# Fitting a minibinder to a helix-turn-helix protein

How can a small helical protein cover an oily surface that has charged groups along its edges? That is the problem posed by this site on a helix-turn-helix protein from Streptosporangiaceae. Burying nonpolar side chains is generally favorable, but burying an unpartnered charge is costly.

Target: MTAQDRRQAWIRLGELLTARRVEIDPRYTNKRLFAGERGVNYRVISDIEAARRDNFGAPMLRAIEVAYRLERGAIAEAIEQGPAEALRVEQPEMRVAEISAADGMLLVPVPADMTEAERQRVQEWAARMAADIVRLRQTTDRDGEL

Starting binder, 74 residues: MNEKAEELYEVLKKYGRKNGISEKLLEKVREAMEKASKGKKDLDLTDEIYEEARKSLAGVFFFFAYLQALFSLQ

Predicted starting complex, target first:
Amino acid sequence: MTAQDRRQAWIRLGELLTARRVEIDPRYTNKRLFAGERGVNYRVISDIEAARRDNFGAPMLRAIEVAYRLERGAIAEAIEQGPAEALRVEQPEMRVAEISAADGMLLVPVPADMTEAERQRVQEWAARMAADIVRLRQTTDRDGEL
Amino acid sequence: MNEKAEELYEVLKKYGRKNGISEKLLEKVREAMEKASKGKKDLDLTDEIYEEARKSLAGVFFFFAYLQALFSLQ
Repeated sequence: MTAQDRRQAWIRLGELLTARRVEIDPRYTNKRLFAGERGVNYRVISDIEAARRDNFGAPMLRAIEVAYRLERGAIAEAIEQGPAEALRVEQPEMRVAEISAADGMLLVPVPADMTEAERQRVQEWAARMAADIVRLRQTTDRDGEL
Repeated sequence: MNEKAEELYEVLKKYGRKNGISEKLLEKVREAMEKASKGKKDLDLTDEIYEEARKSLAGVFFFFAYLQALFSLQ
């Protein structure tokens, strides 16, 4: 693989990582939020996504894979094979979580490695939606009585 | 779809779009809710939403939202 091909592989990796970050959660458009919640240094995220350097050690590359929920070795593979079309995404084990609903609790399948911050965000989204459903029921009941 | 199902779908669509759920998946959910309002089941769609939950936090929330809507329609 030529030096130009290697450079293009790192640029493409940065593009794929940028897209993967937002795919995991739309709020991760905010890179600092992503870094904090996923436990990776912001500067590392900024450097690899912008292809500012290509000298990451194997332990750091693995930490990045974990943060972006990628399969082990996905980054090394993307670089070795030249500009990649896609990154191999982690297929996590699933568990059941209780999420507050309009009428109580629902049992929802979630990735087993979902963080507490991520779980709390789902709870916040659920609460907002539940409030809208309650308002909807009140309006519908009143209109139906006419 | 009946009026209750349409209003529930509009709430689900609002939160699905806000959280990055694809228009393709939202349309499939609309179809499933139409079936549910008529007492029909769509098990293939549930599997598809499960795979979204595996991939992203938005998918987890959307599975929740889908279940919430179905239970509201019974």

All structures and outcomes here are unverified computational predictions. Mutations are always in the binder, and each trial is compared with the current lead, initially the starting design.

## Trial 1

Ser56 rests against the target's Ile24, and Phe63 against its Pro109. Can leucine in place of Ser56, with methionine in place of Phe63, be regarded as beneficial for predicted binding?

Result: No, the pair is predicted to be highly detrimental. No reliable complex emerges, and neither mutation can be blamed individually.

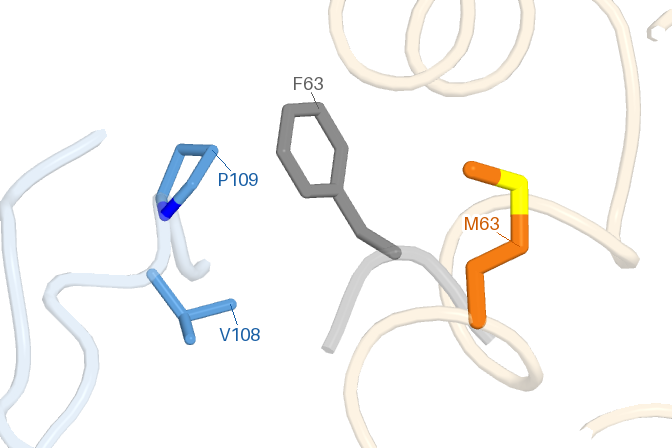
Methionine in place of Phe63, overlaid near Val108 and Pro109, with the old side chain gray, the new orange and target residues blue. These views use one predicted model apiece and draw its polar contacts as dashes; a bond that most other predictions lack is treated as absent in the text.

## Trial 2

Tyr50 lies against the target's Met94 and Pro109. In which direction does leucine in place of Tyr50 shift predicted affinity?

Result: Downward; affinity is predicted to drop. Leucine keeps Pro109 but loses Met94, and binder Arg54 leaves target Pro92. The smaller side chain probably cannot span this patch.

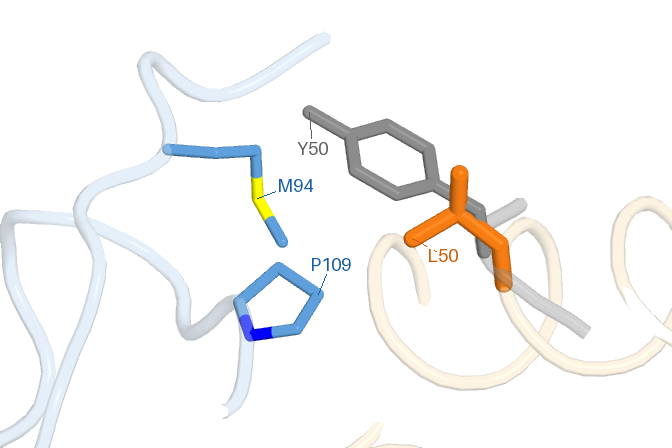
Leucine in place of Tyr50, with target Met94 and Pro109.

## Trial 3

Ala65 sits against the target's Met129. How is modelled binding affected by aspartate in place of Ala65?

Result: Very negatively; the model finds no dependable arrangement. A carboxylate pressed against methionine would presumably shed water without gaining a partner.

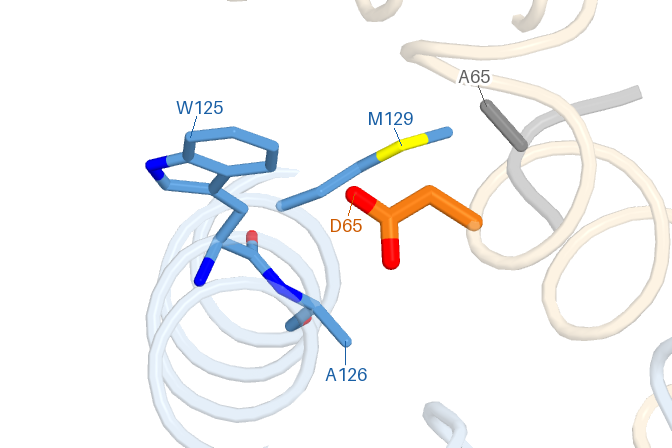
Aspartate in place of Ala65, overlaid near target Trp125, Ala126 and Met129.

## Trial 4

Leu8 contacts the target's Ile133, and Phe63 its Pro109. How does isoleucine in place of Leu8, with tryptophan in place of Phe63, look for computed binding?

Result: Poor; predicted binding deteriorates sharply, with no credible docking. Both mutations preserve hydrophobicity, so shape may be the trouble at either position.

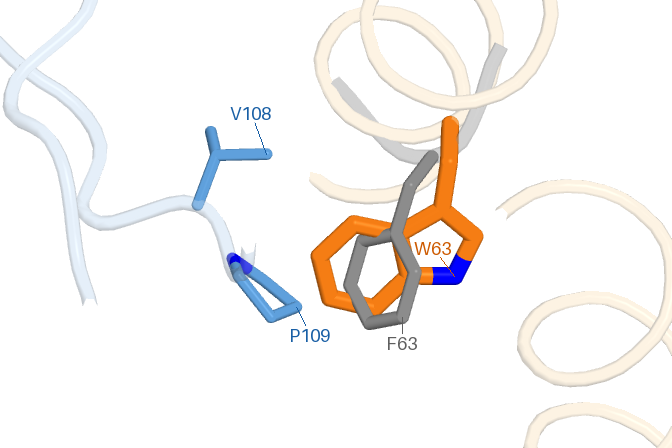
Tryptophan in place of Phe63, overlaid near target Val108 and Pro109.

## Trial 5

Leu57 makes a backbone hydrogen bond with the target's Ile24 and nestles among its Met114, Glu118, Arg121, Val122 and Trp125. Is threonine in place of Leu57 predicted to leave the target bound more firmly?

Result: No, far less firmly in the model. The binder docks differently, and threonine only grazes target Leu136. Leucine's larger nonpolar side chain probably anchors the original orientation.

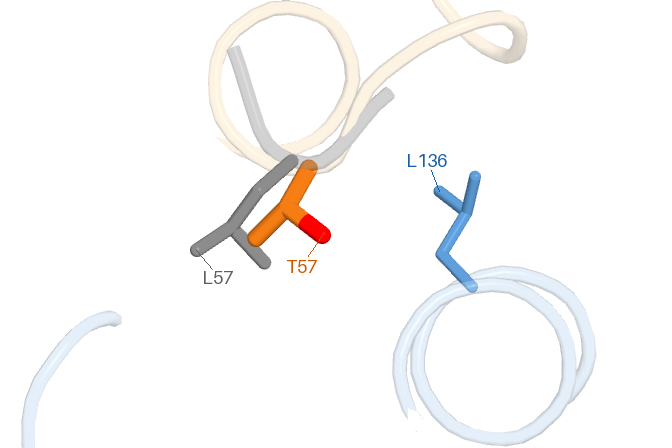
Threonine in place of Leu57 near target Leu136, with the old binder overlaid.

## Trial 6

Leu67 skims the target's Leu106 and Leu107, while Gln68 meets its Met129 and Ile133. Would a variant with glutamine in place of Leu67 and leucine in place of Gln68 be expected to bind more weakly or more strongly?

Result: More strongly, by prediction, and it becomes the current lead. Leu68 packs against target Leu106, Ala130 and Ile133, while Gln67 just brushes Leu106. Binder Tyr15 and Lys18 gain target Trp125, although Leu57 loses it. Moving the hydrocarbon to the more engaged position plausibly helps, but the two mutations share the credit.

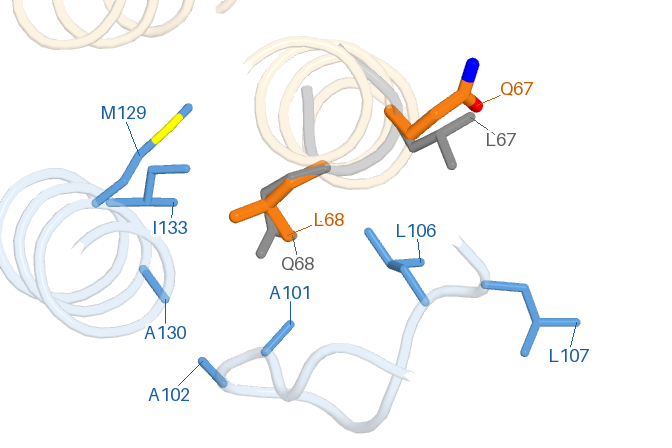
Glutamine in place of Leu67 and leucine in place of Gln68, with target Leu106, Ala130 and Ile133.

## Trial 7

Phe61 covers the target's Trp125, Ala126 and Met129. Is threonine in place of Phe61 beneficial for engaging the target?

Result: No, it is predicted to be severely detrimental. Threonine retains only Trp125, and nearby contacts loosen. It probably leaves bare much of the surface that the ring covers.

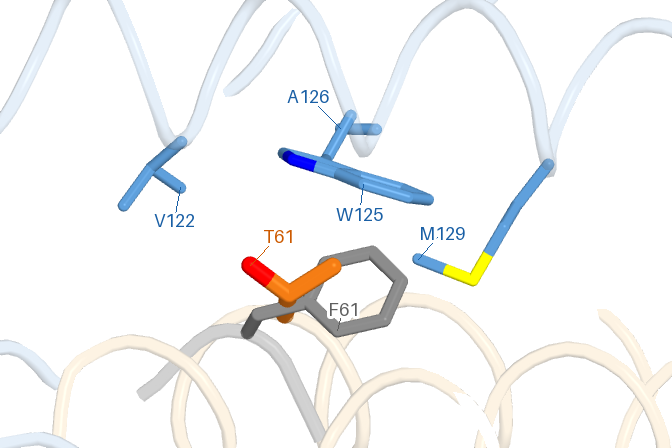
Threonine in place of Phe61, with target Trp125, Ala126 and Met129.

## Trial 8

Tyr15 lies along the target's Trp125, Arg128, Met129 and Asp132, hydrogen bonding to Asp132 and the Arg128 backbone. Which way does proline in place of Tyr15 move predicted affinity?

Result: Steeply downward, the model suggests, and no trustworthy complex forms. Proline removes both ring and hydroxyl, and may also kink the binder's first helix.

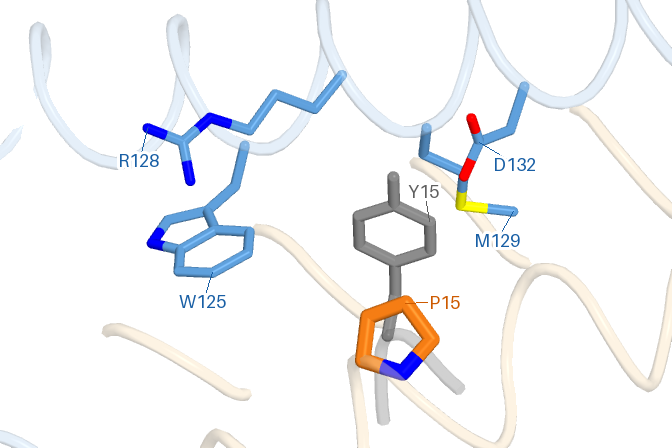
Proline in place of Tyr15, overlaid near target Trp125, Arg128, Met129 and Asp132.

## Trial 9

Leu12 only grazes the target's Met129. How is predicted binding affected by serine in place of Leu12?

Result: Very negatively. Serine grazes Met129 too, so direct contact explains little. Binder Tyr15 loses its bond to the target's Arg128 backbone amid other gains and losses; perhaps leucine supports the binder's own helix packing.

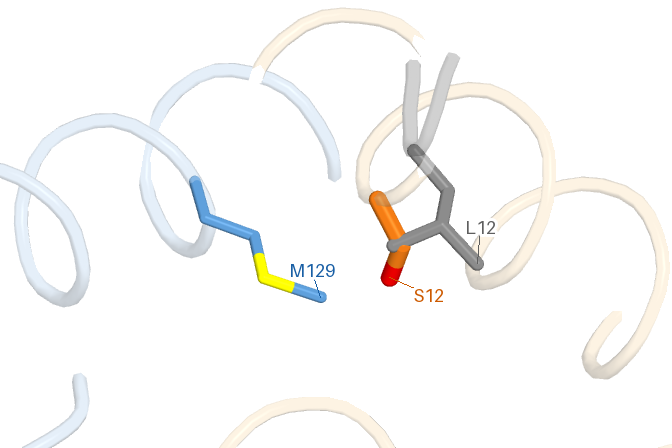
Serine in place of Leu12, with target Met129.

## Trial 10

Phe63 now rests on the target's Val108 and Pro109. How does isoleucine in place of Phe63 look for modelled binding?

Result: Poor; computed binding deteriorates greatly. Isoleucine makes no lasting target contact. With the methionine and tryptophan variants also faring badly, albeit alongside other mutations, phenylalanine's particular shape seems to suit this lead.

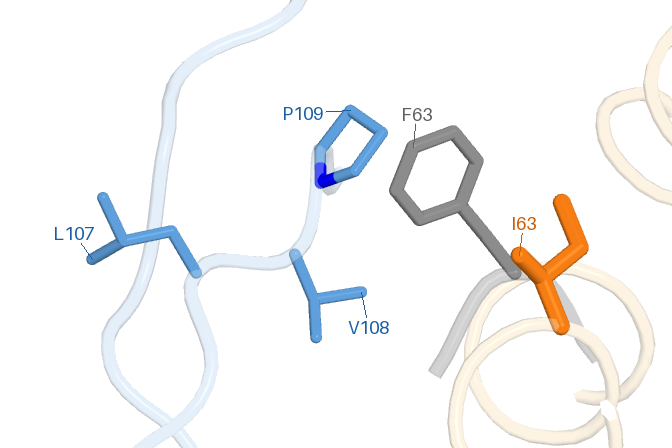
Isoleucine in place of Phe63, with target Val108 and Pro109.

## Trial 11

Phe64 contacts the target's Ile99, Ser100, Ala101, Leu106, Val108 and Ala126. Is glutamate in place of Phe64 expected to leave the target held more firmly?

Result: Yes, more firmly in the prediction, and this becomes the current lead. The binder shifts, setting Glu64 against target Val108 and Pro109. Binder Phe61 now reaches target Ile99 and Val108, formerly covered by Phe64, while binder Lys4 gains target Thr140 and Leu12 gains target Ile133. Glutamate forms no salt bridge, so the benefit may come from this reseating.

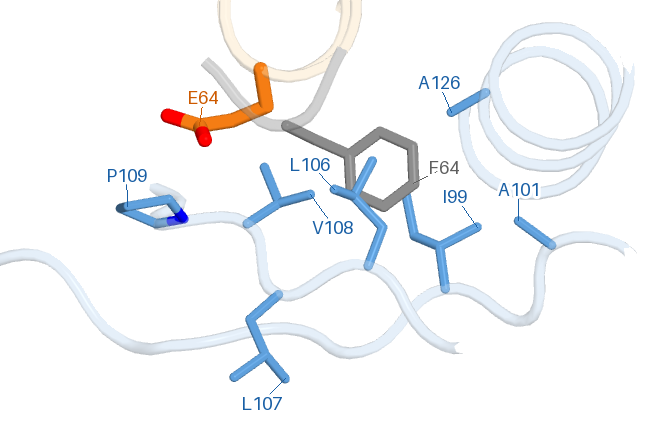
Glutamate in place of Phe64, with target Ile99, Leu106, Val108 and Pro109.

## Trial 12

Asn19 leans on the target's Trp125. Would aspartate in place of Asn19 make predicted binding weaker or stronger?

Result: Much weaker, by prediction, with no convincing bound arrangement. The two side chains are similar in size, which suggests that negative charge is unwelcome beside this ring.

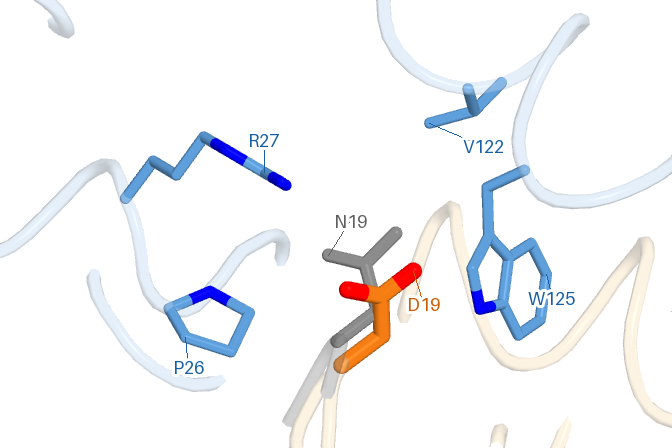
Aspartate in place of Asn19, with target Pro26, Arg27 and Trp125.

## Trial 13

Val11 touches the target's Asp132, and Phe62 its Met129. Can lysine in place of Val11, with tryptophan in place of Phe62, be considered beneficial?

Result: No, predicted binding suffers heavily. Lysine forms a salt bridge with Asp132 and tryptophan keeps Met129, but binder Tyr15 loses its backbone bond to target Trp125 and its packing on Arg128. That disturbance may outweigh the new ion pair; either mutation could cause it.

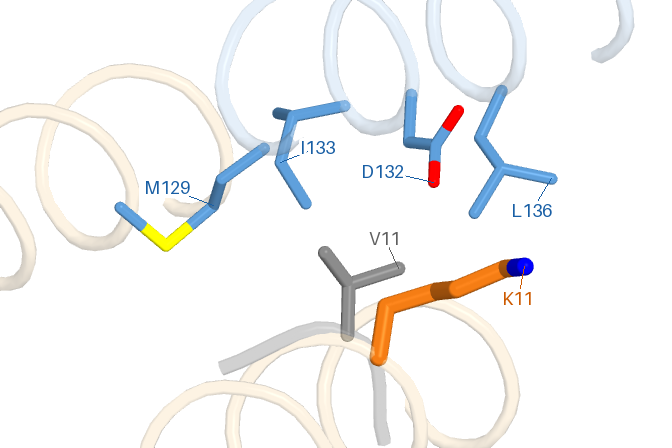
Lysine in place of Val11, with target Asp132 and Leu136.

## Trial 14

Tyr15 spans the target's Trp125, Arg128, Met129 and Asp132, hydrogen bonding to the last, while Leu68 contacts its Ile133. Where does phenylalanine in place of Tyr15, with glutamine in place of Leu68, send computed affinity?

Result: Far downward, by prediction. Phenylalanine keeps only Trp125 and Met129, glutamine finds no stable partner, and binder Leu8 and Leu12 also leave Ile133. The missing hydroxyl and the lost nonpolar packing may both contribute.

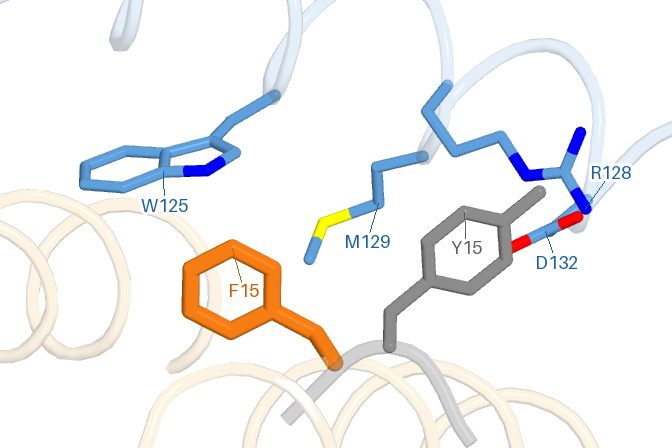
Phenylalanine in place of Tyr15, with target Trp125, Arg128, Met129 and Asp132.

## Trial 15

Phe62 and Ala65 both press on the target's Met129. How is modelled binding affected by glutamate in place of Phe62 and leucine in place of Ala65?

Result: Very negatively; no reliable docking remains. Charge at 62 or crowding at 65 could be responsible. Aspartate also fares badly at 65, consistent with a tight, nonpolar space.

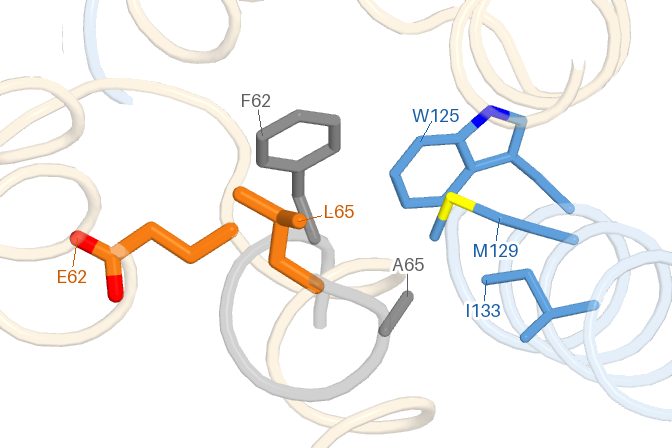
Glutamate in place of Phe62 and leucine in place of Ala65, overlaid near target Met129.

## Trial 16

Binder Gly20, in a loop, skims the target's Pro26, and Glu64 meets its Val108 and Pro109. How does methionine in place of Gly20, with histidine in place of Glu64, look for computed binding?

Result: Poor; predicted binding deteriorates drastically, leaving no credible complex. The loop may need glycine's flexibility, or a ring at 64 may oppose the shifted fit, but this trial cannot separate the two.

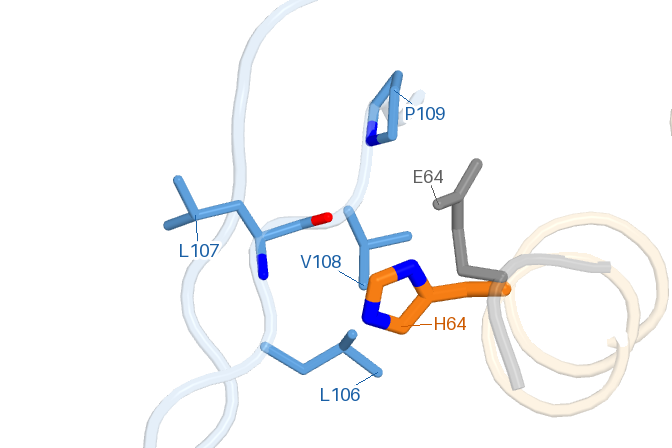
Histidine in place of Glu64, overlaid near target Val108 and Pro109.

## What this target wants

The best design comes from trial 11 and carries Glu64, Gln67 and Leu68. It is predicted to bind far better than the start, with a confidently modelled interface.

Final binder: MNEKAEELYEVLKKYGRKNGISEKLLEKVREAMEKASKGKKDLDLTDEIYEEARKSLAGVFFFEAYQLALFSLQ

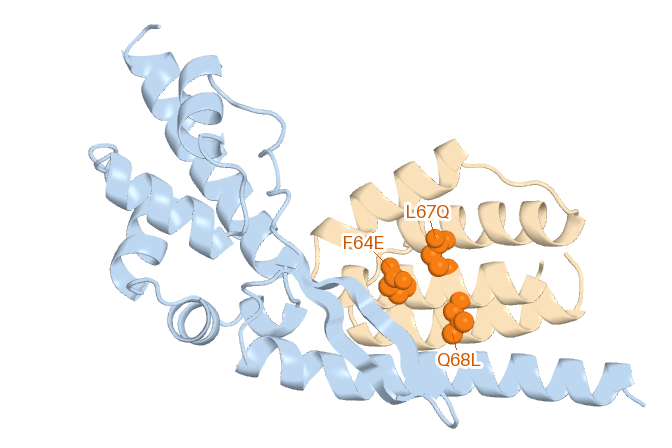
The final complex, with the target pale blue, the binder pale orange and side chains changed from the start as orange spheres.

The predictions favor a nonpolar center: Leu57 by the target's Ile24 and Met114, aromatic Phe61 reaching its Ile99, Val108 and Val122, Phe62 and small Ala65 on its Met129, and leucines 8, 12 and 68 around its Ile133. At the edge, they favor Tyr15 and Lys14 pairing with target Asp132, and neutral Asn19 beside target Trp125. Tyr50 and Phe63 are worth retaining, though both were tested before the binder shifted. At 64, glutamate is preferred to phenylalanine, despite touching less of the target.

The predictions argue against shrinking the nonpolar anchors, putting proline at 15, and placing negative charge against the target's Met129 or Trp125.